Client: The target is a SWIM-type domain-containing protein from Rotaria sp. Silwood2: MFIIGLALFYGYEILLHGIHLLKHTNRLVLYRTNEIIPRRLYQFRANKNQVPVYTLSSSNFCTCSFYKEHILNRQDYFACPHNIAIKLHEQIFKLNNDIEIETFDVSHEYIIDKMTKLIEQSCETE

The starting binder is an antibody Fv: VH: QVQLQQSGADLVRPGASVKLSCTASGFTYTDYNIHWVKQRPEQGLEWIGRINLEYGRPKYAPKFQDKATLTADTSSNTAYLQLSSLTSEDTAVYYCGRKLGSISWGQGTTLTVSS VL: DIVMTQSQKLMSTSVGDRVSITCKASQIIEENLAWYQQKPGQSPKPLIYLASPRDTGVPDRFTGSGSGTDFTLTINNVQSDDLADYFCLQLYSLPYTFGAGTKLELK

In silico complex, binder last:
Amino acid sequence: MFIIGLALFYGYEILLHGIHLLKHTNRLVLYRTNEIIPRRLYQFRANKNQVPVYTLSSSNFCTCSFYKEHILNRQDYFACPHNIAIKLHEQIFKLNNDIEIETFDVSHEYIIDKMTKLIEQSCETE
Amino acid sequence: QVQLQQSGADLVRPGASVKLSCTASGFTYTDYNIHWVKQRPEQGLEWIGRINLEYGRPKYAPKFQDKATLTADTSSNTAYLQLSSLTSEDTAVYYCGRKLGSISWGQGTTLTVSS
Amino acid sequence: DIVMTQSQKLMSTSVGDRVSITCKASQIIEENLAWYQQKPGQSPKPLIYLASPRDTGVPDRFTGSGSGTDFTLTINNVQSDDLADYFCLQLYSLPYTFGAGTKLELK
Repeated sequence: MFIIGLALFYGYEILLHGIHLLKHTNRLVLYRTNEIIPRRLYQFRANKNQVPVYTLSSSNFCTCSFYKEHILNRQDYFACPHNIAIKLHEQIFKLNNDIEIETFDVSHEYIIDKMTKLIEQSCETE
Repeated sequence: QVQLQQSGADLVRPGASVKLSCTASGFTYTDYNIHWVKQRPEQGLEWIGRINLEYGRPKYAPKFQDKATLTADTSSNTAYLQLSSLTSEDTAVYYCGRKLGSISWGQGTTLTVSS
Repeated sequence: DIVMTQSQKLMSTSVGDRVSITCKASQIIEENLAWYQQKPGQSPKPLIYLASPRDTGVPDRFTGSGSGTDFTLTINNVQSDDLADYFCLQLYSLPYTFGAGTKLELK
């Protein structure tokens, strides 16, 4: 029921890819501030020669190529599979704890600077 | 602000078991993981494992998987490190710590295993 | 396991000097490195997290730099109170691993 609602809003294909990322990732990291309402930055850590992917829980931003192509340029999707994955994780974590997350508490200044740099890099043209 | 209070120094015989405690005080909206490390003068610092005070689910370094058992008591905000089949190699200072960017440690517990 | 190497075990310095302590990771760990100070009989005191930000109460003369595999802790204007052991710690993947330490002593 909750999953069906997400599928209607974000699309079944993107939701299924998000679920697949959760089931096959073992390297999910959370950077958060120590605030009443914390800022949260998620990282899908890369294996060896791959670039890590960063996404936010508070928006649909992501550093992946899907975000750049389909959300930023074409504007034909609402969220990428990475962003859907962390939103599902936040709900599923309370119900089923199959996924391990490493958490780093960071300063507000650190996370804002990091987010700013990631956004700037994502907006660069070729 | 979170403070960690560790149990006092202990002297034990080889072959015995010991249970060290680490009580968290002070509230935060952040991480409930408690990390444990072992320090010996010639071996430096070694990460033993971590446990979540809310959910449990301990993780261990492979070296300590058969030596250490991590448990937690959510009602008292206390993490426990149990060490079994003690030998002289287990003589060390043991720290518990909480990750706040880096890991912040308690005062340490000295364990002496003497034959 | 990720091996953290501090090539200098002992460094001799004078008050007022600038000292650089290095730490090298056996694989890329991004900026997931912390620096600690430890004096005899005390628990390790955090200095730097995520390679460069200082922990609360750490003086400006302590600076951290580096990313990837090569990291440096720089102590400007060394004070007598800075004579201690210094360790790096990688927080990139479990098991977390420490450098062997660098002892800073007065000439």

Where does it sit?

Consultant: On a site made mostly of strands, with aromatic Tyr31 and Phe104, acidic Glu100, Glu102 and Asp105, a loop bearing Arg45, and helical Tyr110 and Lys114. Antibody residues are marked HC or LC for heavy or light chain, numbered sequentially along each; unmarked residues are the target's. All structures and changes in binding here are predicted, not measured.

Client: The first trial combines HC Thr28Asn with LC Glu30Leu, Tyr49Glu and Tyr92Leu. The original residues hydrogen-bond to Asn34, Gln43, Ser107 and the Arg27/Arg45 pair, respectively. Should I worry?

Consultant: Yes, binding is predicted to worsen sharply, and no reliable pose emerges. Disturbing so many hydrogen bonds at once may be too much, though no single mutation can be blamed.

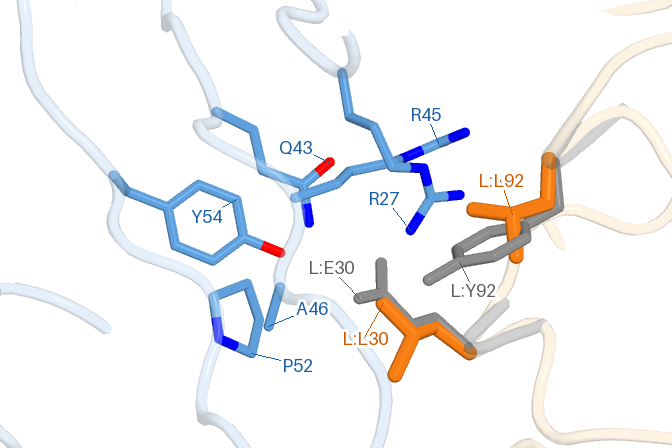
LC Tyr92Leu and Glu30Leu overlaid on the earlier pose near Arg27, Gln43 and Arg45, with old side chains gray, new ones orange and target residues blue. These views use one predicted model apiece and draw its polar contacts as dashes; the text follows the consensus of the predictions, so the two can differ.

Client: HC Lys59, in CDR-H2, packs against Glu100. How would you describe the impact of HC Lys59His?

Consultant: Positive, most likely, and it becomes the running best. The histidine only grazes Glu100, but HC Asn52 gains a hydrogen bond there, HC Lys99 packs against Glu102, and the LC Leu91 backbone bonds to Arg45. The shorter side chain may let its neighbours settle better.

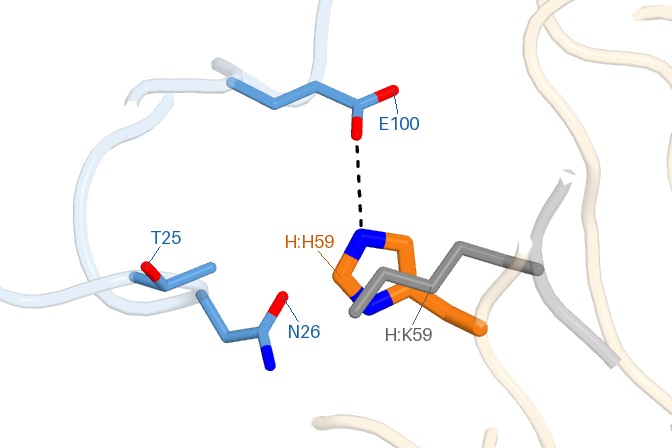
HC Lys59His beside Glu100.

Client: HC Leu100 brushes Asp105, while LC Tyr92 packs on Arg45 and bonds to it through the backbone. Verdict on HC Leu100Phe with LC Tyr92Gln?

Consultant: Predicted to be highly detrimental, with no trustworthy pose. A bulky ring beside an acid could be at fault, as could losing the ring against Arg45.

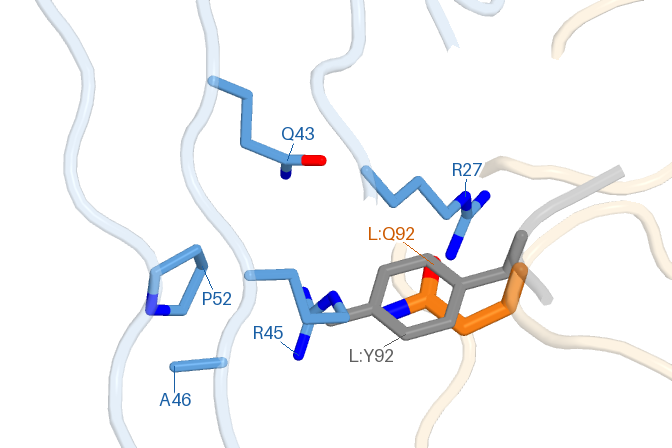
LC Tyr92Gln near Arg27, Gln43 and Arg45.

Client: Next come HC Asn33Gln and LC Glu31Leu, Leu50Ile and Tyr96Val. HC Asn33 skims Glu100, LC Glu31 bonds to Tyr110 and Lys114, LC Leu50 packs on Tyr31 and Tyr110, and LC Tyr96 hydrogen-bonds to Glu102. Does affinity gain?

Consultant: No, predicted affinity falls steeply, and the pose is uncertain. Leucine and valine cannot make those polar side-chain bonds, which plausibly contributes.

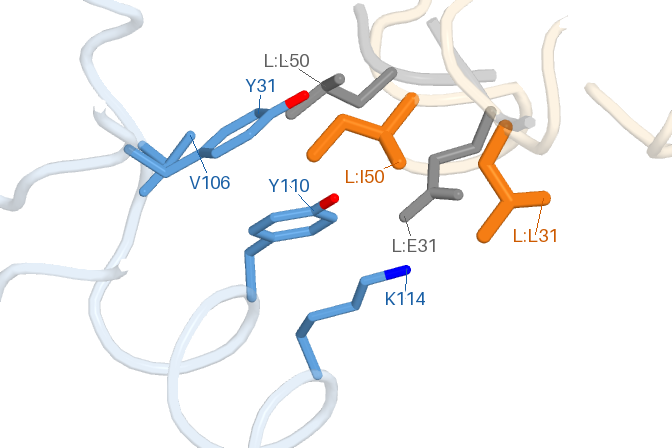
LC Leu50Ile and Glu31Leu overlaid on the earlier pose near Tyr31, Tyr110 and Lys114.

Client: LC Glu30 touches Gln43, Pro52 and Tyr54; LC Asn32 bonds to Tyr31 and Arg45; LC Tyr49 grazes Asp105 and Ser107; LC Tyr92 lies against Arg45. Would binding suffer with LC Glu30Ser, Asn32Gly, Tyr49Val and Tyr92Glu?

Consultant: Yes, it is expected to. LC Glu92 adds a salt bridge to Arg45, but the serine keeps only Gln43, the glycine loses both hydrogen bonds, and the valine makes no steady contact. Those losses seem to outweigh the new charge pair.

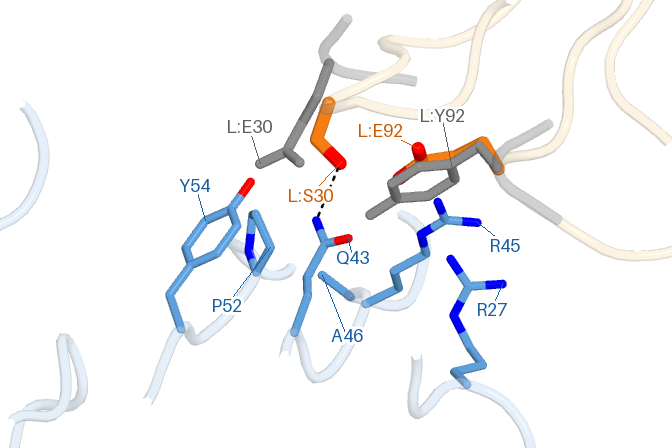
LC Tyr92Glu and Glu30Ser near Gln43, Arg45, Pro52 and Tyr54.

Client: How would binding shift with LC Tyr49Ala alone, removing that framework ring from the edge of Asp105 and Ser107?

Consultant: It would probably not shift. Alanine loses touch with the target, and HC Lys99 trades its Glu102 salt bridge for one with Asp105. The ring appears dispensable, but the running best stays.

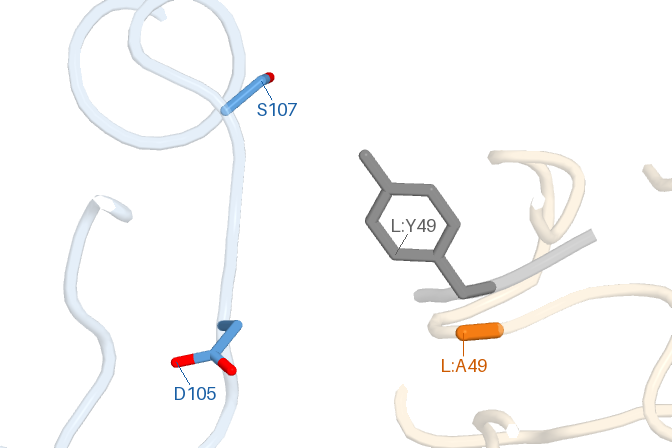
LC Tyr49Ala near Asp105 and Ser107.

Client: LC Tyr92Trp enlarges the CDR-L3 ring resting on Arg45. Might that wreck binding?

Consultant: No, it seems to leave predicted binding alone, and it is not kept. Tryptophan packs on Gln43, Arg45 and Pro52, with backbone bonds to Arg27 and Arg45. Meanwhile LC Glu30 loses Pro52 and HC Asn52 loses Glu100, so the gains may simply be offset.

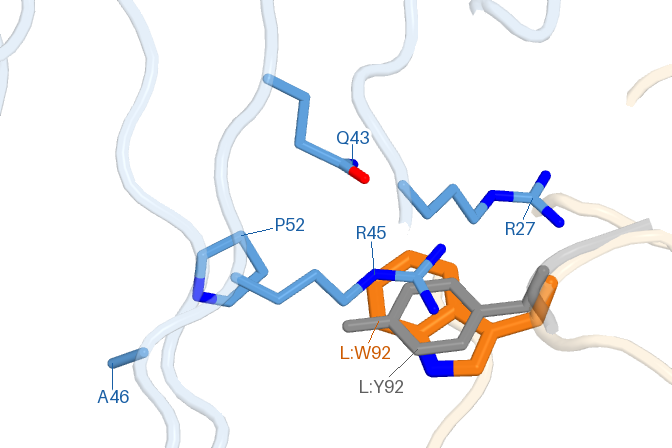
LC Tyr92Trp among Arg27, Gln43, Arg45 and Pro52.

Client: HC His59 grazes Glu100, and LC Leu50 packs on Tyr31 and Tyr110. What is the impact of HC His59Arg with LC Leu50Val?

Consultant: Strongly negative, most likely. The arginine forms a salt bridge with Glu100, but the valine swaps Tyr31 for Phe104, and HC Lys99 stops packing on Glu102 and Phe104. Poorer packing may be the cost, though either mutation could cause it.

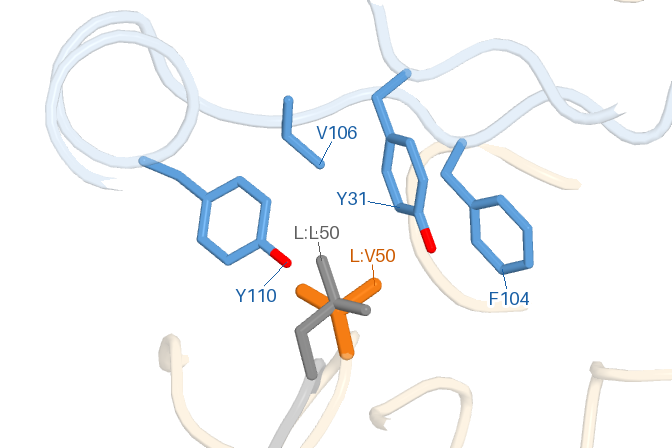
LC Leu50Val near Tyr31, Phe104 and Tyr110.

Client: HC Arg57 lightly touches Asn97, Asp98 and Glu100. Verdict on HC Arg57Gln?

Consultant: Detrimental, by the prediction. Glutamine retains only a faint contact with Glu100. A long, positive side chain probably suits this acidic patch even without close contact.

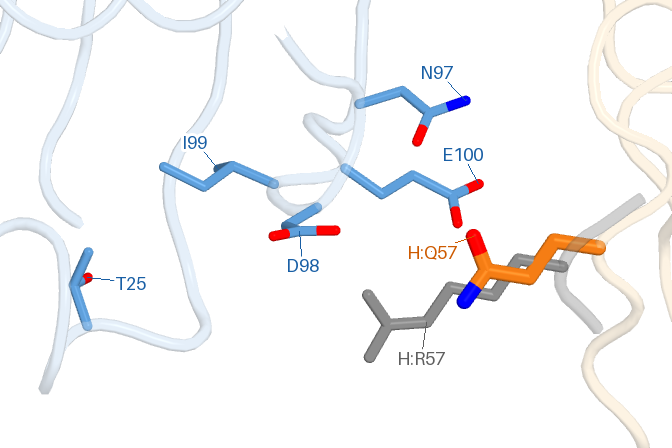
HC Arg57Gln near Asn97, Asp98 and Glu100.

Client: HC Leu100 skims Asp105, and LC Glu31 bonds to Tyr110 and Lys114. Is HC Leu100Arg with LC Glu31Gly a gain in affinity?

Consultant: No, it reduces computed affinity. The arginine packs on Asp105 and makes a salt bridge, while the glycine holds nothing steadily. The new bridge apparently cannot repay what the glutamate provided.

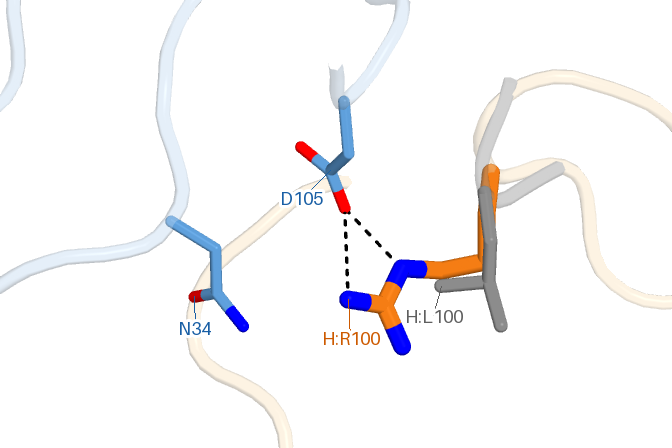
HC Leu100Arg near Asn34 and Asp105.

Client: HC Arg50 and Lys99 both pair with Glu102, the lysine also touching Thr103 and Phe104. LC Leu91 packs on Phe104, and LC Tyr92 on Arg45. Would binding suffer with HC Arg50Leu and Lys99Leu plus LC Leu91Arg and Tyr92Ser?

Consultant: Yes, badly, in the model, which yields no dependable pose. Glu102 loses both positive partners and a charge replaces a nonpolar contact with Phe104; either might be damaging.

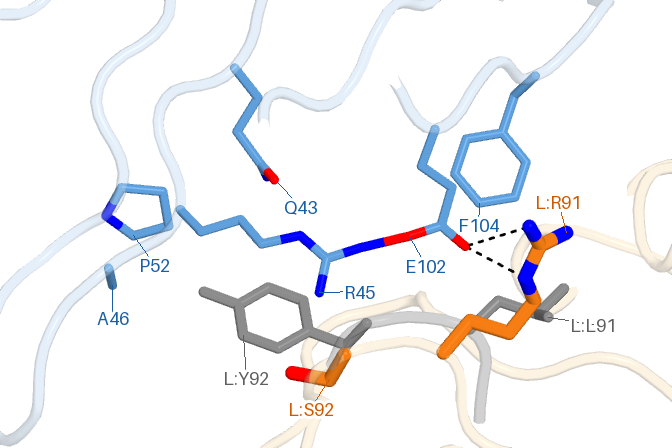
LC Leu91Arg and Tyr92Ser near Arg45, Glu102 and Phe104.

Client: How would binding shift with just HC Arg50His, at that salt bridge to Glu102?

Consultant: It would likely weaken. Histidine, shorter and mostly neutral, hardly reaches Glu102. As a lone mutation, this is good evidence that arginine's reach and charge matter here.

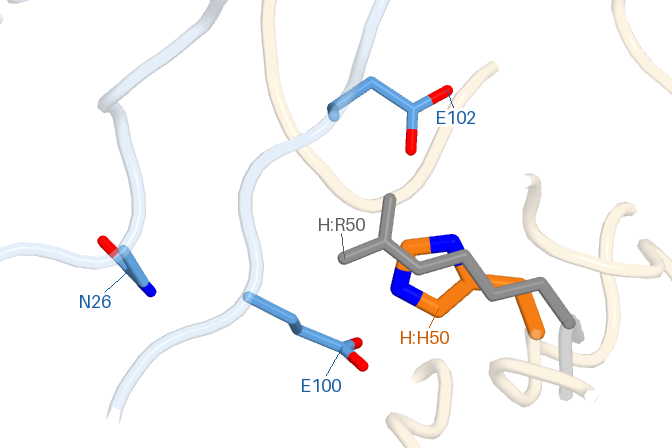
HC Arg50His near Glu100 and Glu102.

Client: In CDR-H3, HC Lys99 has its Glu102 salt bridge, a bond to the Thr103 backbone and packing on Phe104, while HC Leu100 brushes Asp105. Should HC Lys99Leu with Leu100Asn worry me?

Consultant: No, the pair should enhance predicted binding, and it becomes the running best. HC Leu99 packs on Glu102 and Phe104 without the polar bonds, HC Asn100 only grazes Asp105, and HC Arg50 now packs on Glu102. Asparagine may suit an acidic neighbour better than leucine, but the contacts don't really explain the gain.

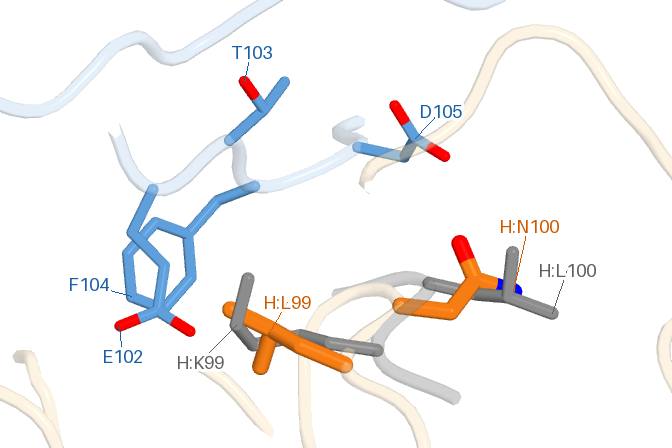
HC Lys99Leu and Leu100Asn along Glu102, Thr103, Phe104 and Asp105.

Client: HC Tyr55 packs on and hydrogen-bonds to Asn97; LC Glu31 still holds Tyr110 and Lys114. How would you describe HC Tyr55Trp with LC Glu31Leu?

Consultant: Very negative, most likely, with no convincing pose. Every variant replacing LC Glu31 has fared worse, which suggests its bonds matter, although it has never been changed alone.

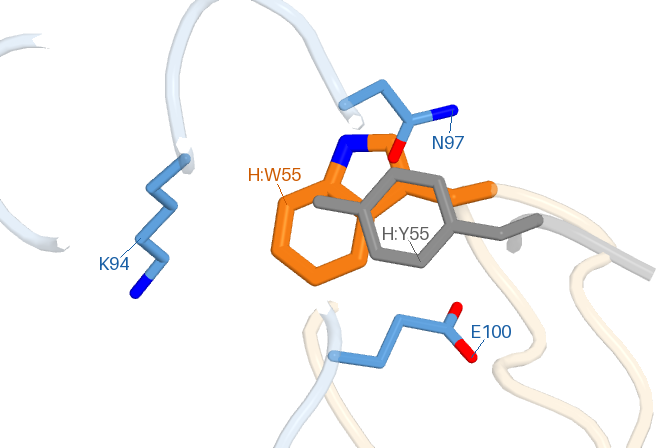
HC Tyr55Trp near Lys94, Asn97 and Glu100.

Client: HC Asn52 now has no steady contact, HC Leu99 packs on Glu102 and Phe104, HC Gly101 skims Phe104 and Asp105, and LC Asn32 bonds to Tyr31. Verdict on HC Asn52Arg, Leu99Lys and Gly101Ser with LC Asn32Tyr?

Consultant: Beneficial, as modelled, making this the running best. LC Tyr32 packs on Val29, Tyr31 and Phe104 and hydrogen-bonds to Tyr31 and Gln43. The restored lysine regains its Glu102 and Thr103 bonds, the serine bonds to the Asp105 backbone, and HC Arg52 finds no steady partner. A ring with a hydroxyl looks well suited to that partly nonpolar patch, but credit belongs to the set.

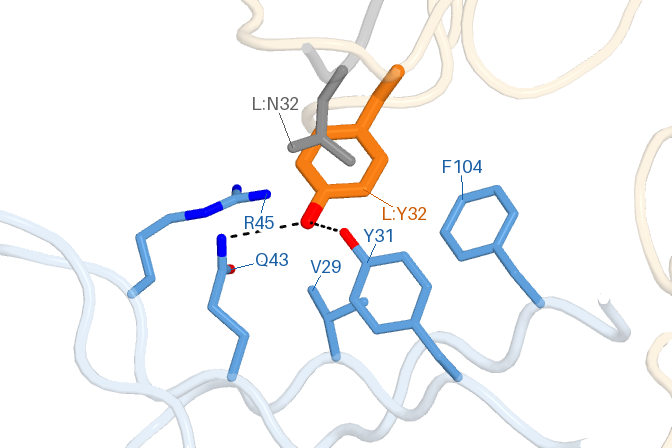
LC Asn32Tyr among Val29, Tyr31, Gln43 and Phe104.

Client: Besides that tyrosine, LC Leu50 packs on Tyr31, Phe104 and Tyr110, LC Tyr92 contacts Arg27 and Arg45, and LC Leu94 grazes Glu100. Do LC Tyr32Trp, Leu50Asn, Tyr92Phe and Leu94Phe raise affinity?

Consultant: No, predicted affinity drops heavily, and no pose is credible. Larger rings may crowd the interface, and asparagine is probably a poor substitute for leucine among aromatics.

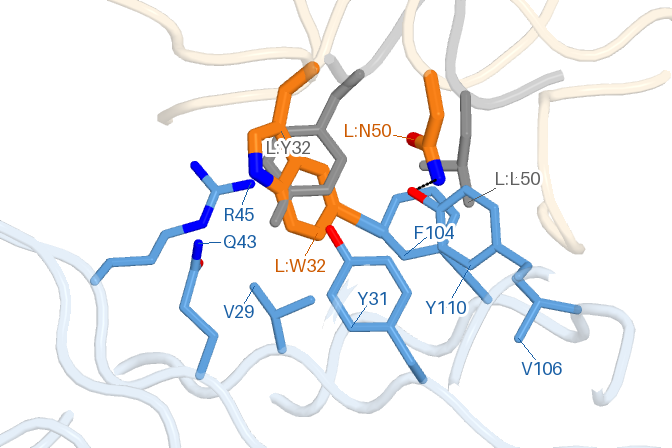
LC Tyr32Trp and Leu50Asn near Val29, Tyr31, Phe104 and Tyr110.

Client: Which design comes out best overall?

Consultant: The one carrying HC Asn52Arg, Lys59His, Leu100Asn and Gly101Ser with LC Asn32Tyr. Its interface is confidently modelled, and its predicted binding is far better than the start's: VH: QVQLQQSGADLVRPGASVKLSCTASGFTYTDYNIHWVKQRPEQGLEWIGRIRLEYGRPHYAPKFQDKATLTADTSSNTAYLQLSSLTSEDTAVYYCGRKNSSISWGQGTTLTVSS VL: DIVMTQSQKLMSTSVGDRVSITCKASQIIEEYLAWYQQKPGQSPKPLIYLASPRDTGVPDRFTGSGSGTDFTLTINNVQSDDLADYFCLQLYSLPYTFGAGTKLELK

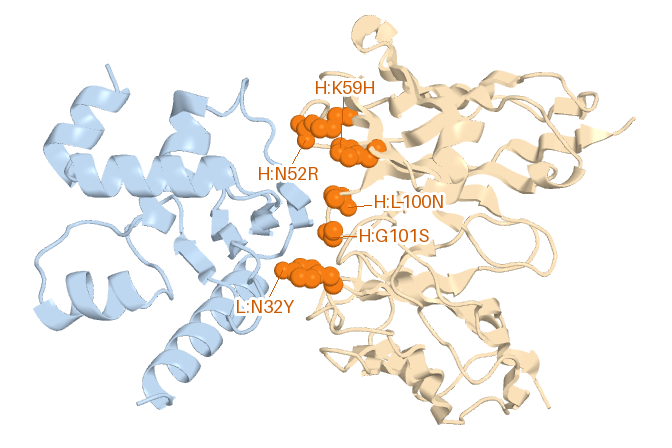
The final complex, with the target pale blue, the binder pale orange and side chains that differ from the start as orange spheres.

Client: So what does this target want?

Consultant: The predictions favor arginines at HC 50 and 57, facing Glu102, Glu100 and Asp98, with histidine at HC 59. The best design also has HC Lys99 on Glu102, though leucine can serve there, and small polar residues at HC 100 and 101 beside Asp105. Around Tyr31, Phe104 and Tyr110, they favor nonpolar packing from LC Tyr32, Leu50 and Leu91. Keep LC Glu31 opposite Lys114, LC Tyr96 on Glu102, and tyrosine or tryptophan at LC 92 against Arg45; LC 49 can be small.

Avoid shortening those two arginines or stripping several polar contacts together. And don't count on extra salt bridges: those introduced at HC 59, HC 100 and LC 92 all came in combinations predicted to bind worse.